# Substitutions in a minibinder against a DUF2789 domain-containing protein

A lone tryptophan stood out at the binding site of the target, a DUF2789 domain-containing protein, in a surface rich in aspartate and glutamate. The starting design was a helical minibinder of 67 residues.

Target sequence: MFEQQPTLELLFDQLGLDSDEASIENFIKTHQLPAEQKLHEASFWSKGQSDFLKSHWEKDDEWIVVIDELNEQLHEDSVKK

Starting binder sequence: SEDFSDEELEEILEEIIRRIKKLVSPDHYRKIVRRLKRIKRKQPMKKVVKIAKLYLIVYKRIAKKRQ

A model of the two together, with the target as the first chain:
Amino acid sequence: MFEQQPTLELLFDQLGLDSDEASIENFIKTHQLPAEQKLHEASFWSKGQSDFLKSHWEKDDEWIVVIDELNEQLHEDSVKK
Amino acid sequence: SEDFSDEELEEILEEIIRRIKKLVSPDHYRKIVRRLKRIKRKQPMKKVVKIAKLYLIVYKRIAKKRQ
């Protein structure tokens, strides 16, 4: 039962965002990034959100898989093309 | 000590990496492998394998959605 990682839910909660499945799905749909846009540099993050994402991306800690997942999903439209 | 030796954990890691290769773009694969190698130099093998398993779980799920 706990084989799944609640990774985006935990990350969104950490970022202070609504973290239910529907809110996460809507966020991803409405905040798609161009292929060359770095995740943490997106204009819709607060400074604190941006700093959190950048620092954990660079530290190779346990957040990295979740942040990598978010990065991939926010570039989903650009990758399809 | 652990249930698996470091040698056994190396074999497990290599298999996980082969499976990840089939799920992500070549560029993304190279970035994941580079990261796992960096972690391997600094952390116990058990942690490296844990991170690799998380990558596999996540990207199997993403690949299934993109069918």

All structures and effects on binding were computed, and none was measured.

At the start, the binder's second helix placed His28 against target Asp68 and Glu72. Binder Arg35 and Arg38 formed salt bridges with target Asp60, and Arg35 also hydrogen-bonded to the backbone of target Trp57. In the binder's third helix, Leu54, Tyr55 and Val58 gathered around target Val65, while Tyr59, Arg61 and Ile62 faced the acidic group of target Asp68, Glu69 and Glu72.

## Round 1: Glutamate in place of Ile51, alanine in place of Arg66

With glutamate in place of Ile51 and alanine in place of Arg66, both in the third helix, the binder was predicted to bind worse. Ile51 had rested against target Glu62, and Arg66 had only grazed target Glu72 and Glu76. The variant could not be placed reliably, so its contacts were unknown. A more negative binder may have suited the acidic surface poorly, but neither substitution was tested alone. Both were dropped.

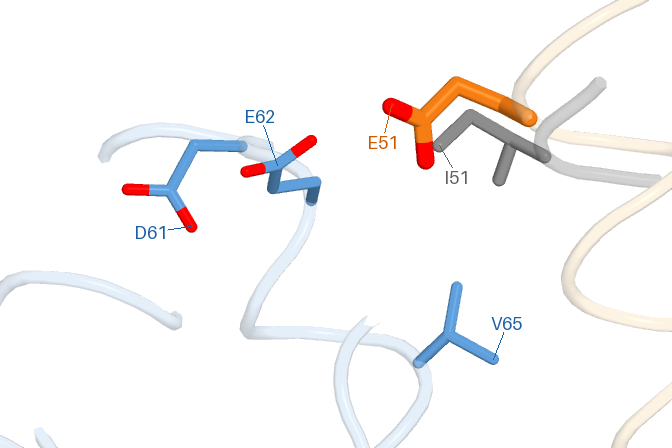
Glutamate in place of binder Ile51 near target Asp61, Glu62 and Val65, with the old side chain gray, the new one orange and target residues blue. Only one of the repeated predictions is pictured each time, with dashes for its possible hydrogen bonds; the text goes by what most predictions agree on, which may be fewer bonds.

## Round 2: Lysine in place of Arg66

Lysine in place of binder Arg66 left predicted binding about the same. The arginine's marginal contact with target Glu72 and Glu76 gave way to no consistent contact, suggesting that it had contributed little beyond its charge. The starting design remained the running best.

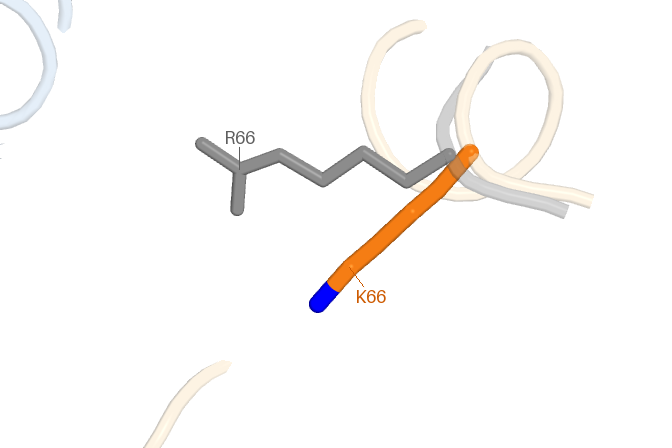
Lysine in place of binder Arg66, with the old binder laid onto the new pose and no target residue close enough to draw.

## Round 3: Lysine in place of Tyr59

The binder with lysine in place of Tyr59, in the third helix, was predicted to bind about as well as the running best. The tyrosine had hydrogen-bonded to the side chain and backbone of target Asp68 and lain against Asp68 and Glu72. Lysine instead formed a salt bridge with target Glu69, and binder Arg66 gained one with target Glu76. The new charge pairs may have offset the lost contacts. The substitution was not kept.

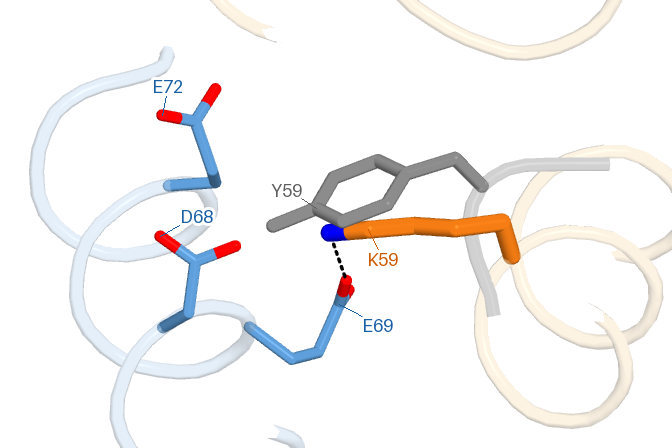
Lysine in place of binder Tyr59, with target Asp68, Glu69 and Glu72.

## Round 4: Phenylalanine in place of Tyr59

Phenylalanine in place of binder Tyr59 made little difference to predicted binding. Lacking a hydroxyl, the ring lost the hydrogen bonds to target Asp68 and settled against target Glu69. Meanwhile, binder Tyr55 hydrogen-bonded to that aspartate and binder His28 leaned on it, which possibly compensated. Tyrosine was retained.

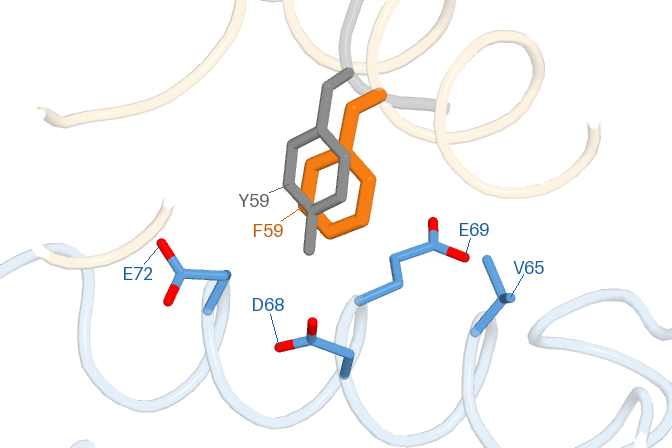
Phenylalanine in place of binder Tyr59, with target Val65, Asp68, Glu69 and Glu72.

## Round 5: Histidine in place of Leu54

With histidine in place of Leu54, in the third helix, the binder was predicted to bind far better. Leucine had sat against target Gln5 and Val65. Histidine preserved those contacts, reached target Pro6 and hydrogen-bonded to its backbone. A flat ring with polar nitrogens can both pack and hydrogen-bond, which probably suited this meeting of a target loop and helix. Elsewhere, binder Arg66 gained a salt bridge with target Glu76, and binder Ile51 lost contact with target Glu62. This design became the running best.

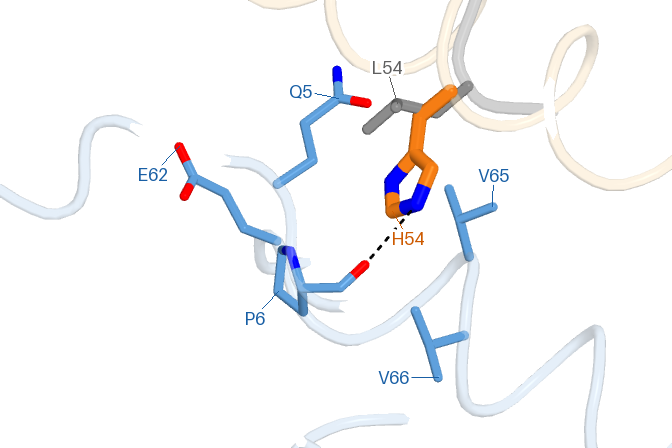
Histidine in place of binder Leu54, with target Gln5, Pro6, Glu62, Val65 and Val66.

## Round 6: Lysine in place of His28

Lysine in place of His28, in the second helix, gave a binder predicted to bind worse. Histidine had hydrogen-bonded to target Asp68 and rested on Glu72, whereas lysine formed salt bridges with both. However, binder Arg35 lost its hydrogen bond to the backbone of target Trp57, and binder Tyr59 lost those to target Asp68 and the Glu69 backbone. These losses may have outweighed the added charge pairing, and the running best was unchanged.

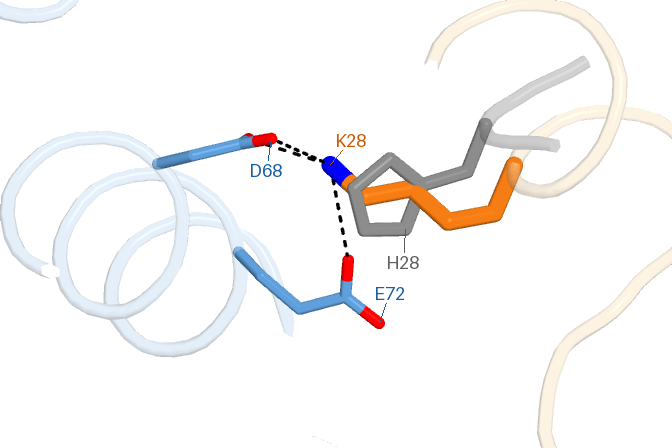
Lysine in place of binder His28, with target Asp68 and Glu72.

## Round 7: Tryptophan in place of His28, lysine in place of Arg61

A binder carrying tryptophan in place of His28 and lysine in place of Arg61 was predicted to bind far worse. Tryptophan lay against target Asn71 and Glu72 without histidine's hydrogen bond to Asp68. In the third helix, the shorter lysine scarcely reached target Glu69, the arginine's salt-bridge partner. Binder Tyr59 also lost its hydrogen bonds to target Asp68 and the Glu69 backbone.

New polar contacts, from binder Arg35 and Tyr55 to target Asp68 and from binder Arg66 to target Glu72, apparently did not make up the difference. The cost could not be assigned to either substitution, and neither was kept.

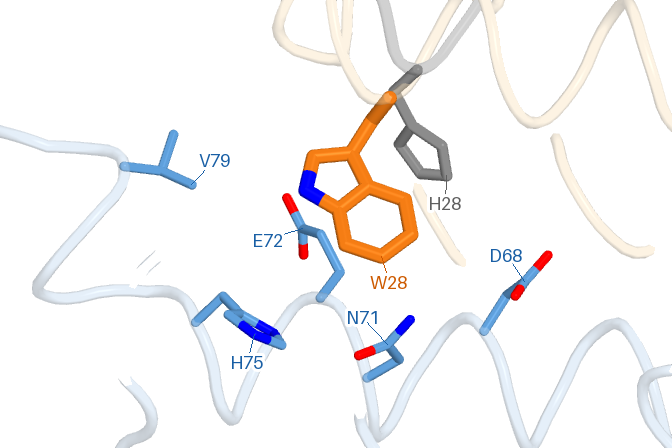
Tryptophan in place of binder His28, with target Asp68, Asn71, Glu72, His75 and Val79.

## Round 8: Lysine in place of His28, arginine in place of Ile62

A binder carrying lysine in place of His28 and arginine in place of Ile62 was predicted to bind better. Lysine exchanged the hydrogen bond to target Asp68 for a salt bridge and stayed against Glu72. In the third helix, isoleucine had contacted only target Glu69. The longer, positive arginine ran along target Glu69 and Gln73 and formed salt bridges with Glu72 and Glu76. The hydrogen bonds lost in round 6 were lost again, while others joined binder Tyr55 to target Asp68 and binder Tyr59 to target Glu72.

Because the lysine alone had been unfavorable, the gain pointed to the arginine, which plausibly matched the cluster of target glutamates. Both substitutions entered the running best.

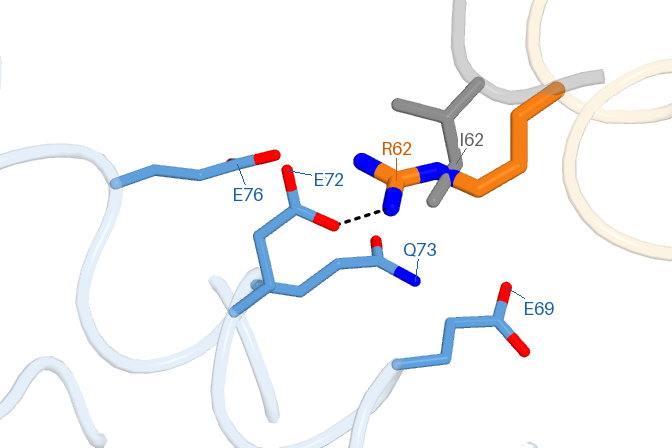
Arginine in place of binder Ile62, with target Glu69, Glu72, Gln73 and Glu76.

## Round 9: Valine in place of Tyr55

With valine in place of Tyr55, in the third helix, the binder was predicted to bind far worse. The tyrosine had covered target Val65 and Asp68 and hydrogen-bonded to the aspartate. No dependable arrangement of the complex emerged for the variant, but the small, nonpolar valine presumably could not span that distance or replace the hydroxyl. Tyrosine stayed.

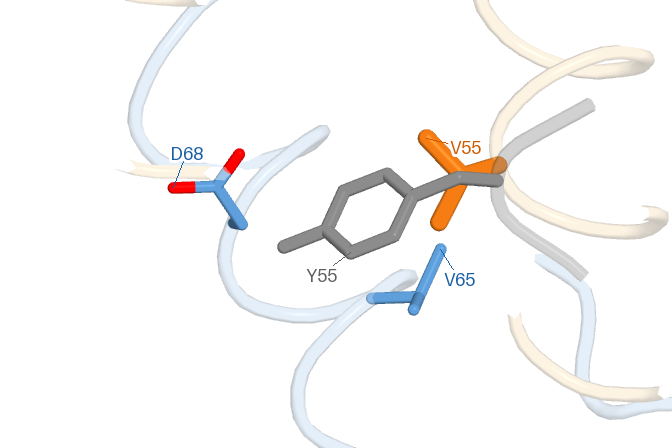
Valine in place of binder Tyr55, with target Val65 and Asp68.

## Round 10: Valine in place of Ile39, arginine in place of Lys46

Predicted binding was essentially unchanged by valine in place of binder Ile39 and arginine in place of binder Lys46. In the second helix, valine touched target Asp60 as isoleucine had. In the third, neither lysine nor arginine engaged the target consistently. These conservative substitutions were not carried forward.

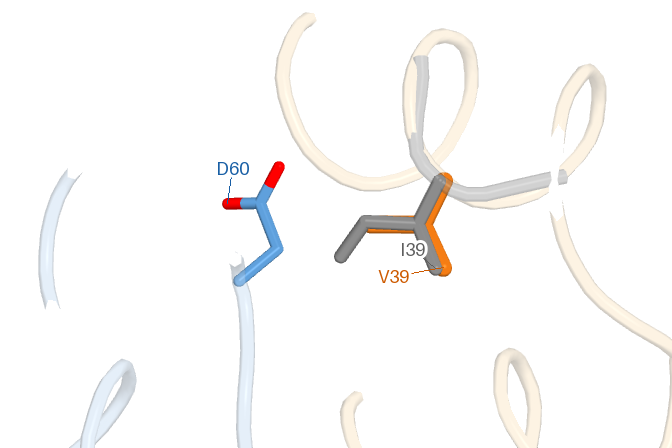
Valine in place of binder Ile39, with target Asp60.

## Round 11: Leucine in place of Lys28

Leucine in place of Lys28 produced a binder predicted to bind far worse. Leucine still met target Glu72 but could not form the salt bridge with Asp68, and binder Tyr59 lost both its hydrogen bond and its packing with target Glu72. A salt bridge appeared between binder Lys50 and target Glu62. As with tryptophan earlier, the position offered the aspartate no polar partner, a likely part of the cost. The running best kept lysine.

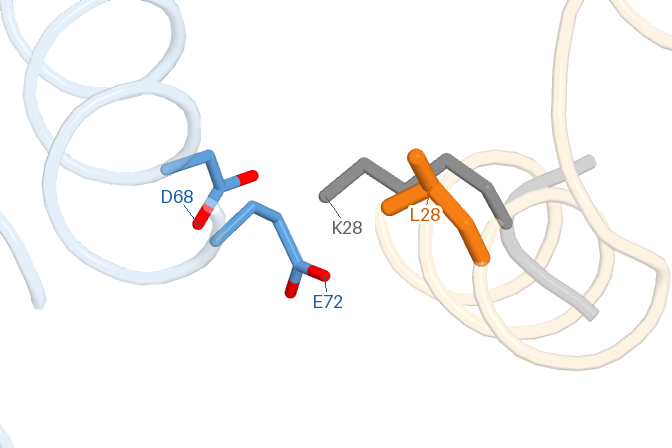
Leucine in place of binder Lys28, with target Asp68 and Glu72.

## Round 12: Phenylalanine in place of Tyr59

With phenylalanine in place of Tyr59, the binder was predicted to bind worse than the running best. The ring remained against target Glu72 but lost its hydrogen bond. That glutamate's salt bridge shifted from binder Arg62 to binder Lys28, and binder Lys65 lost one with target Glu25. The same substitution had been neutral in round 4, so the hydroxyl's value seemed to depend on the surrounding polar network. It was not adopted.

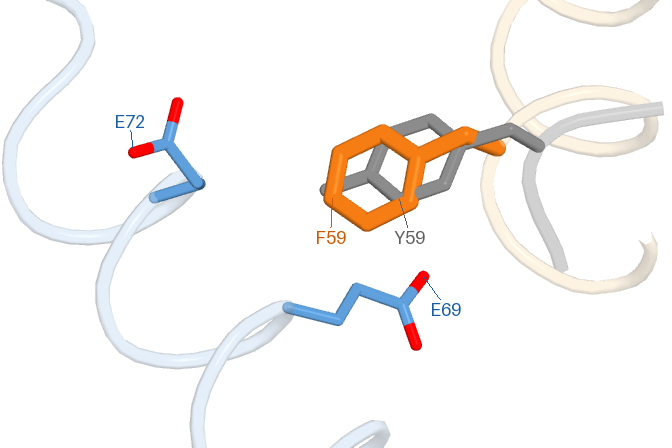
Phenylalanine in place of binder Tyr59, with target Glu69 and Glu72.

## Round 13: Arginine in place of Lys21

Arginine in place of Lys21, in the binder's first helix, had no clear effect on predicted binding. Neither side chain made lasting contact with the target, although binder Lys47 gained a hydrogen bond to the backbone of target Asp60. The running best stood.

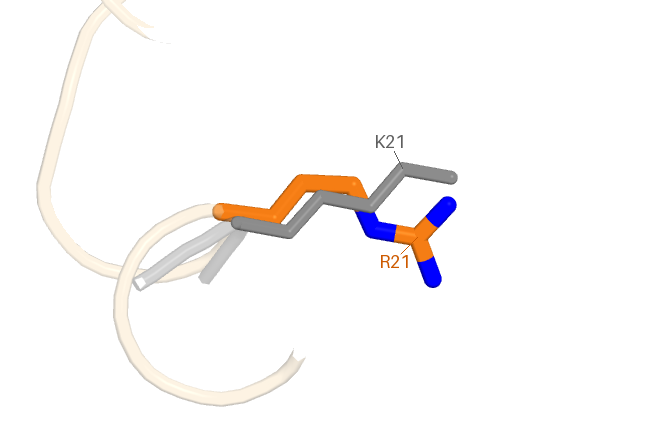
Arginine in place of binder Lys21, with no target residue close enough to draw.

## Round 14: Glutamine in place of His54

The binder with glutamine in place of His54 was predicted to bind far worse. Glutamine kept the contacts with target Gln5 and Val65 and the hydrogen bond to the Pro6 backbone, but no longer packed against the proline. Leucine had also lacked that packing, which suggested that histidine's ring mattered and that the hydrogen bond alone was insufficient. Histidine was retained.

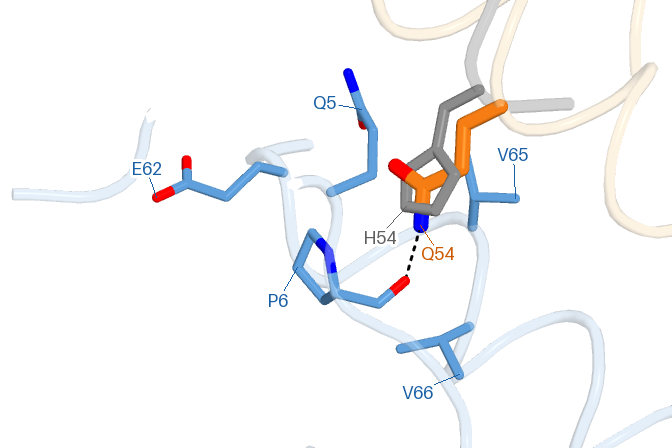
Glutamine in place of binder His54, with target Gln5, Pro6, Glu62, Val65 and Val66.

## Round 15: Glycine in place of Pro44

Glycine in place of Pro44, in the loop between the second and third helices, gave a binder predicted to bind better. Neither residue held a contact with the target, but neighboring binder Gln43 gained hydrogen bonds to the backbone of target Lys59 and Asp60. Exchanging rigid proline for flexible glycine may have let the end of the helix settle against that target loop. This design became the running best.

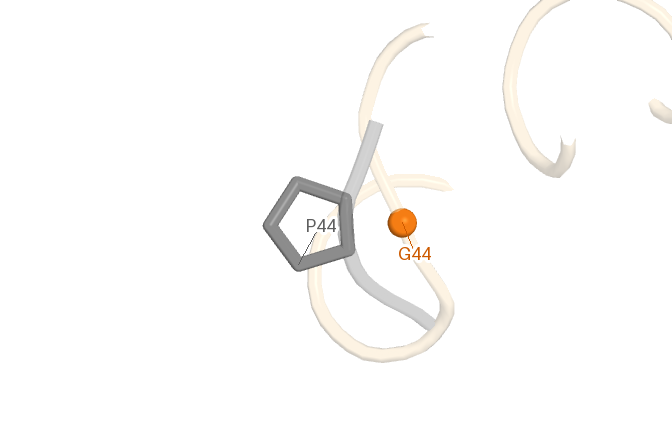
Glycine in place of binder Pro44, with no target residue close enough to draw.

## Round 16: Threonine in place of Lys50, tyrosine in place of Arg62

With threonine in place of Lys50 and tyrosine in place of Arg62, both in the third helix, the binder was predicted to bind worse. Threonine made a backbone hydrogen bond with target Gln5, which lysine had only brushed. Tyrosine merely skimmed target Gln73, giving up the arginine's contact with Glu69 and its salt bridges with Glu72 and Glu76. Lost charge pairing was a plausible cause, although the substitutions were not separated. Neither was kept.

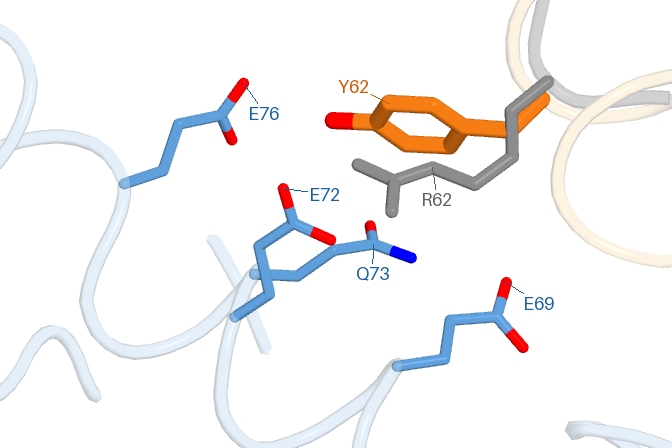
Tyrosine in place of binder Arg62, with target Glu69, Glu72, Gln73 and Glu76.

## The overall best design

The design from round 15 was the overall best, differing from the start by Lys28, Gly44, His54 and Arg62. It was predicted to bind far better than the starting design, and its interface was modelled with confidence.

Final binder sequence: SEDFSDEELEEILEEIIRRIKKLVSPDKYRKIVRRLKRIKRKQGMKKVVKIAKHYLIVYKRRAKKRQ

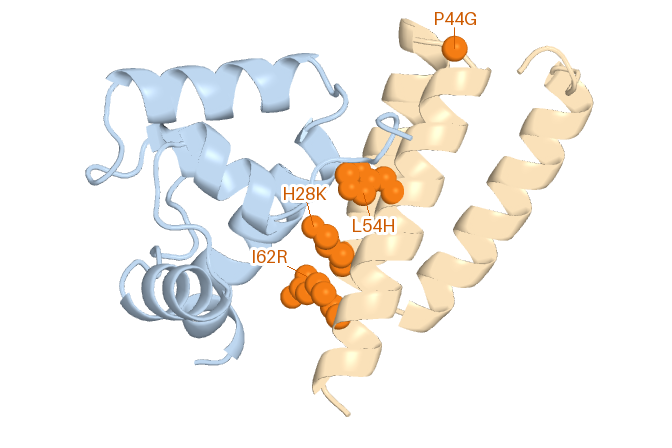
The whole final complex, with the target pale blue, the binder pale orange and the side chains that differ from the start as orange spheres.

## What this target wants from a binder

The predictions favored rings able to both pack and hydrogen-bond around target Val65: histidine at binder position 54, against target Pro6, and tyrosine at 55, reaching target Asp68. They also favored arginine at binder position 62, among the target's glutamates, with tyrosine at 59 once that network had formed. Binder position 28 appeared to need a polar partner for target Asp68, either histidine or, alongside binder Arg62, lysine. Glycine was preferred to proline at binder position 44, probably for an indirect reason. Salt bridges from binder Arg35 and Arg38 to target Asp60, and from binder Arg61 to target Glu69, persisted but were not tested individually.

The predictions argued against leucine at binder position 28, leucine or glutamine at 54, and valine at 55. Paired substitutions that reduced positive charge also fared worse. Yet added charge was not enough on this acidic surface, where a salt bridge seemed to help only when it outweighed the contacts it displaced.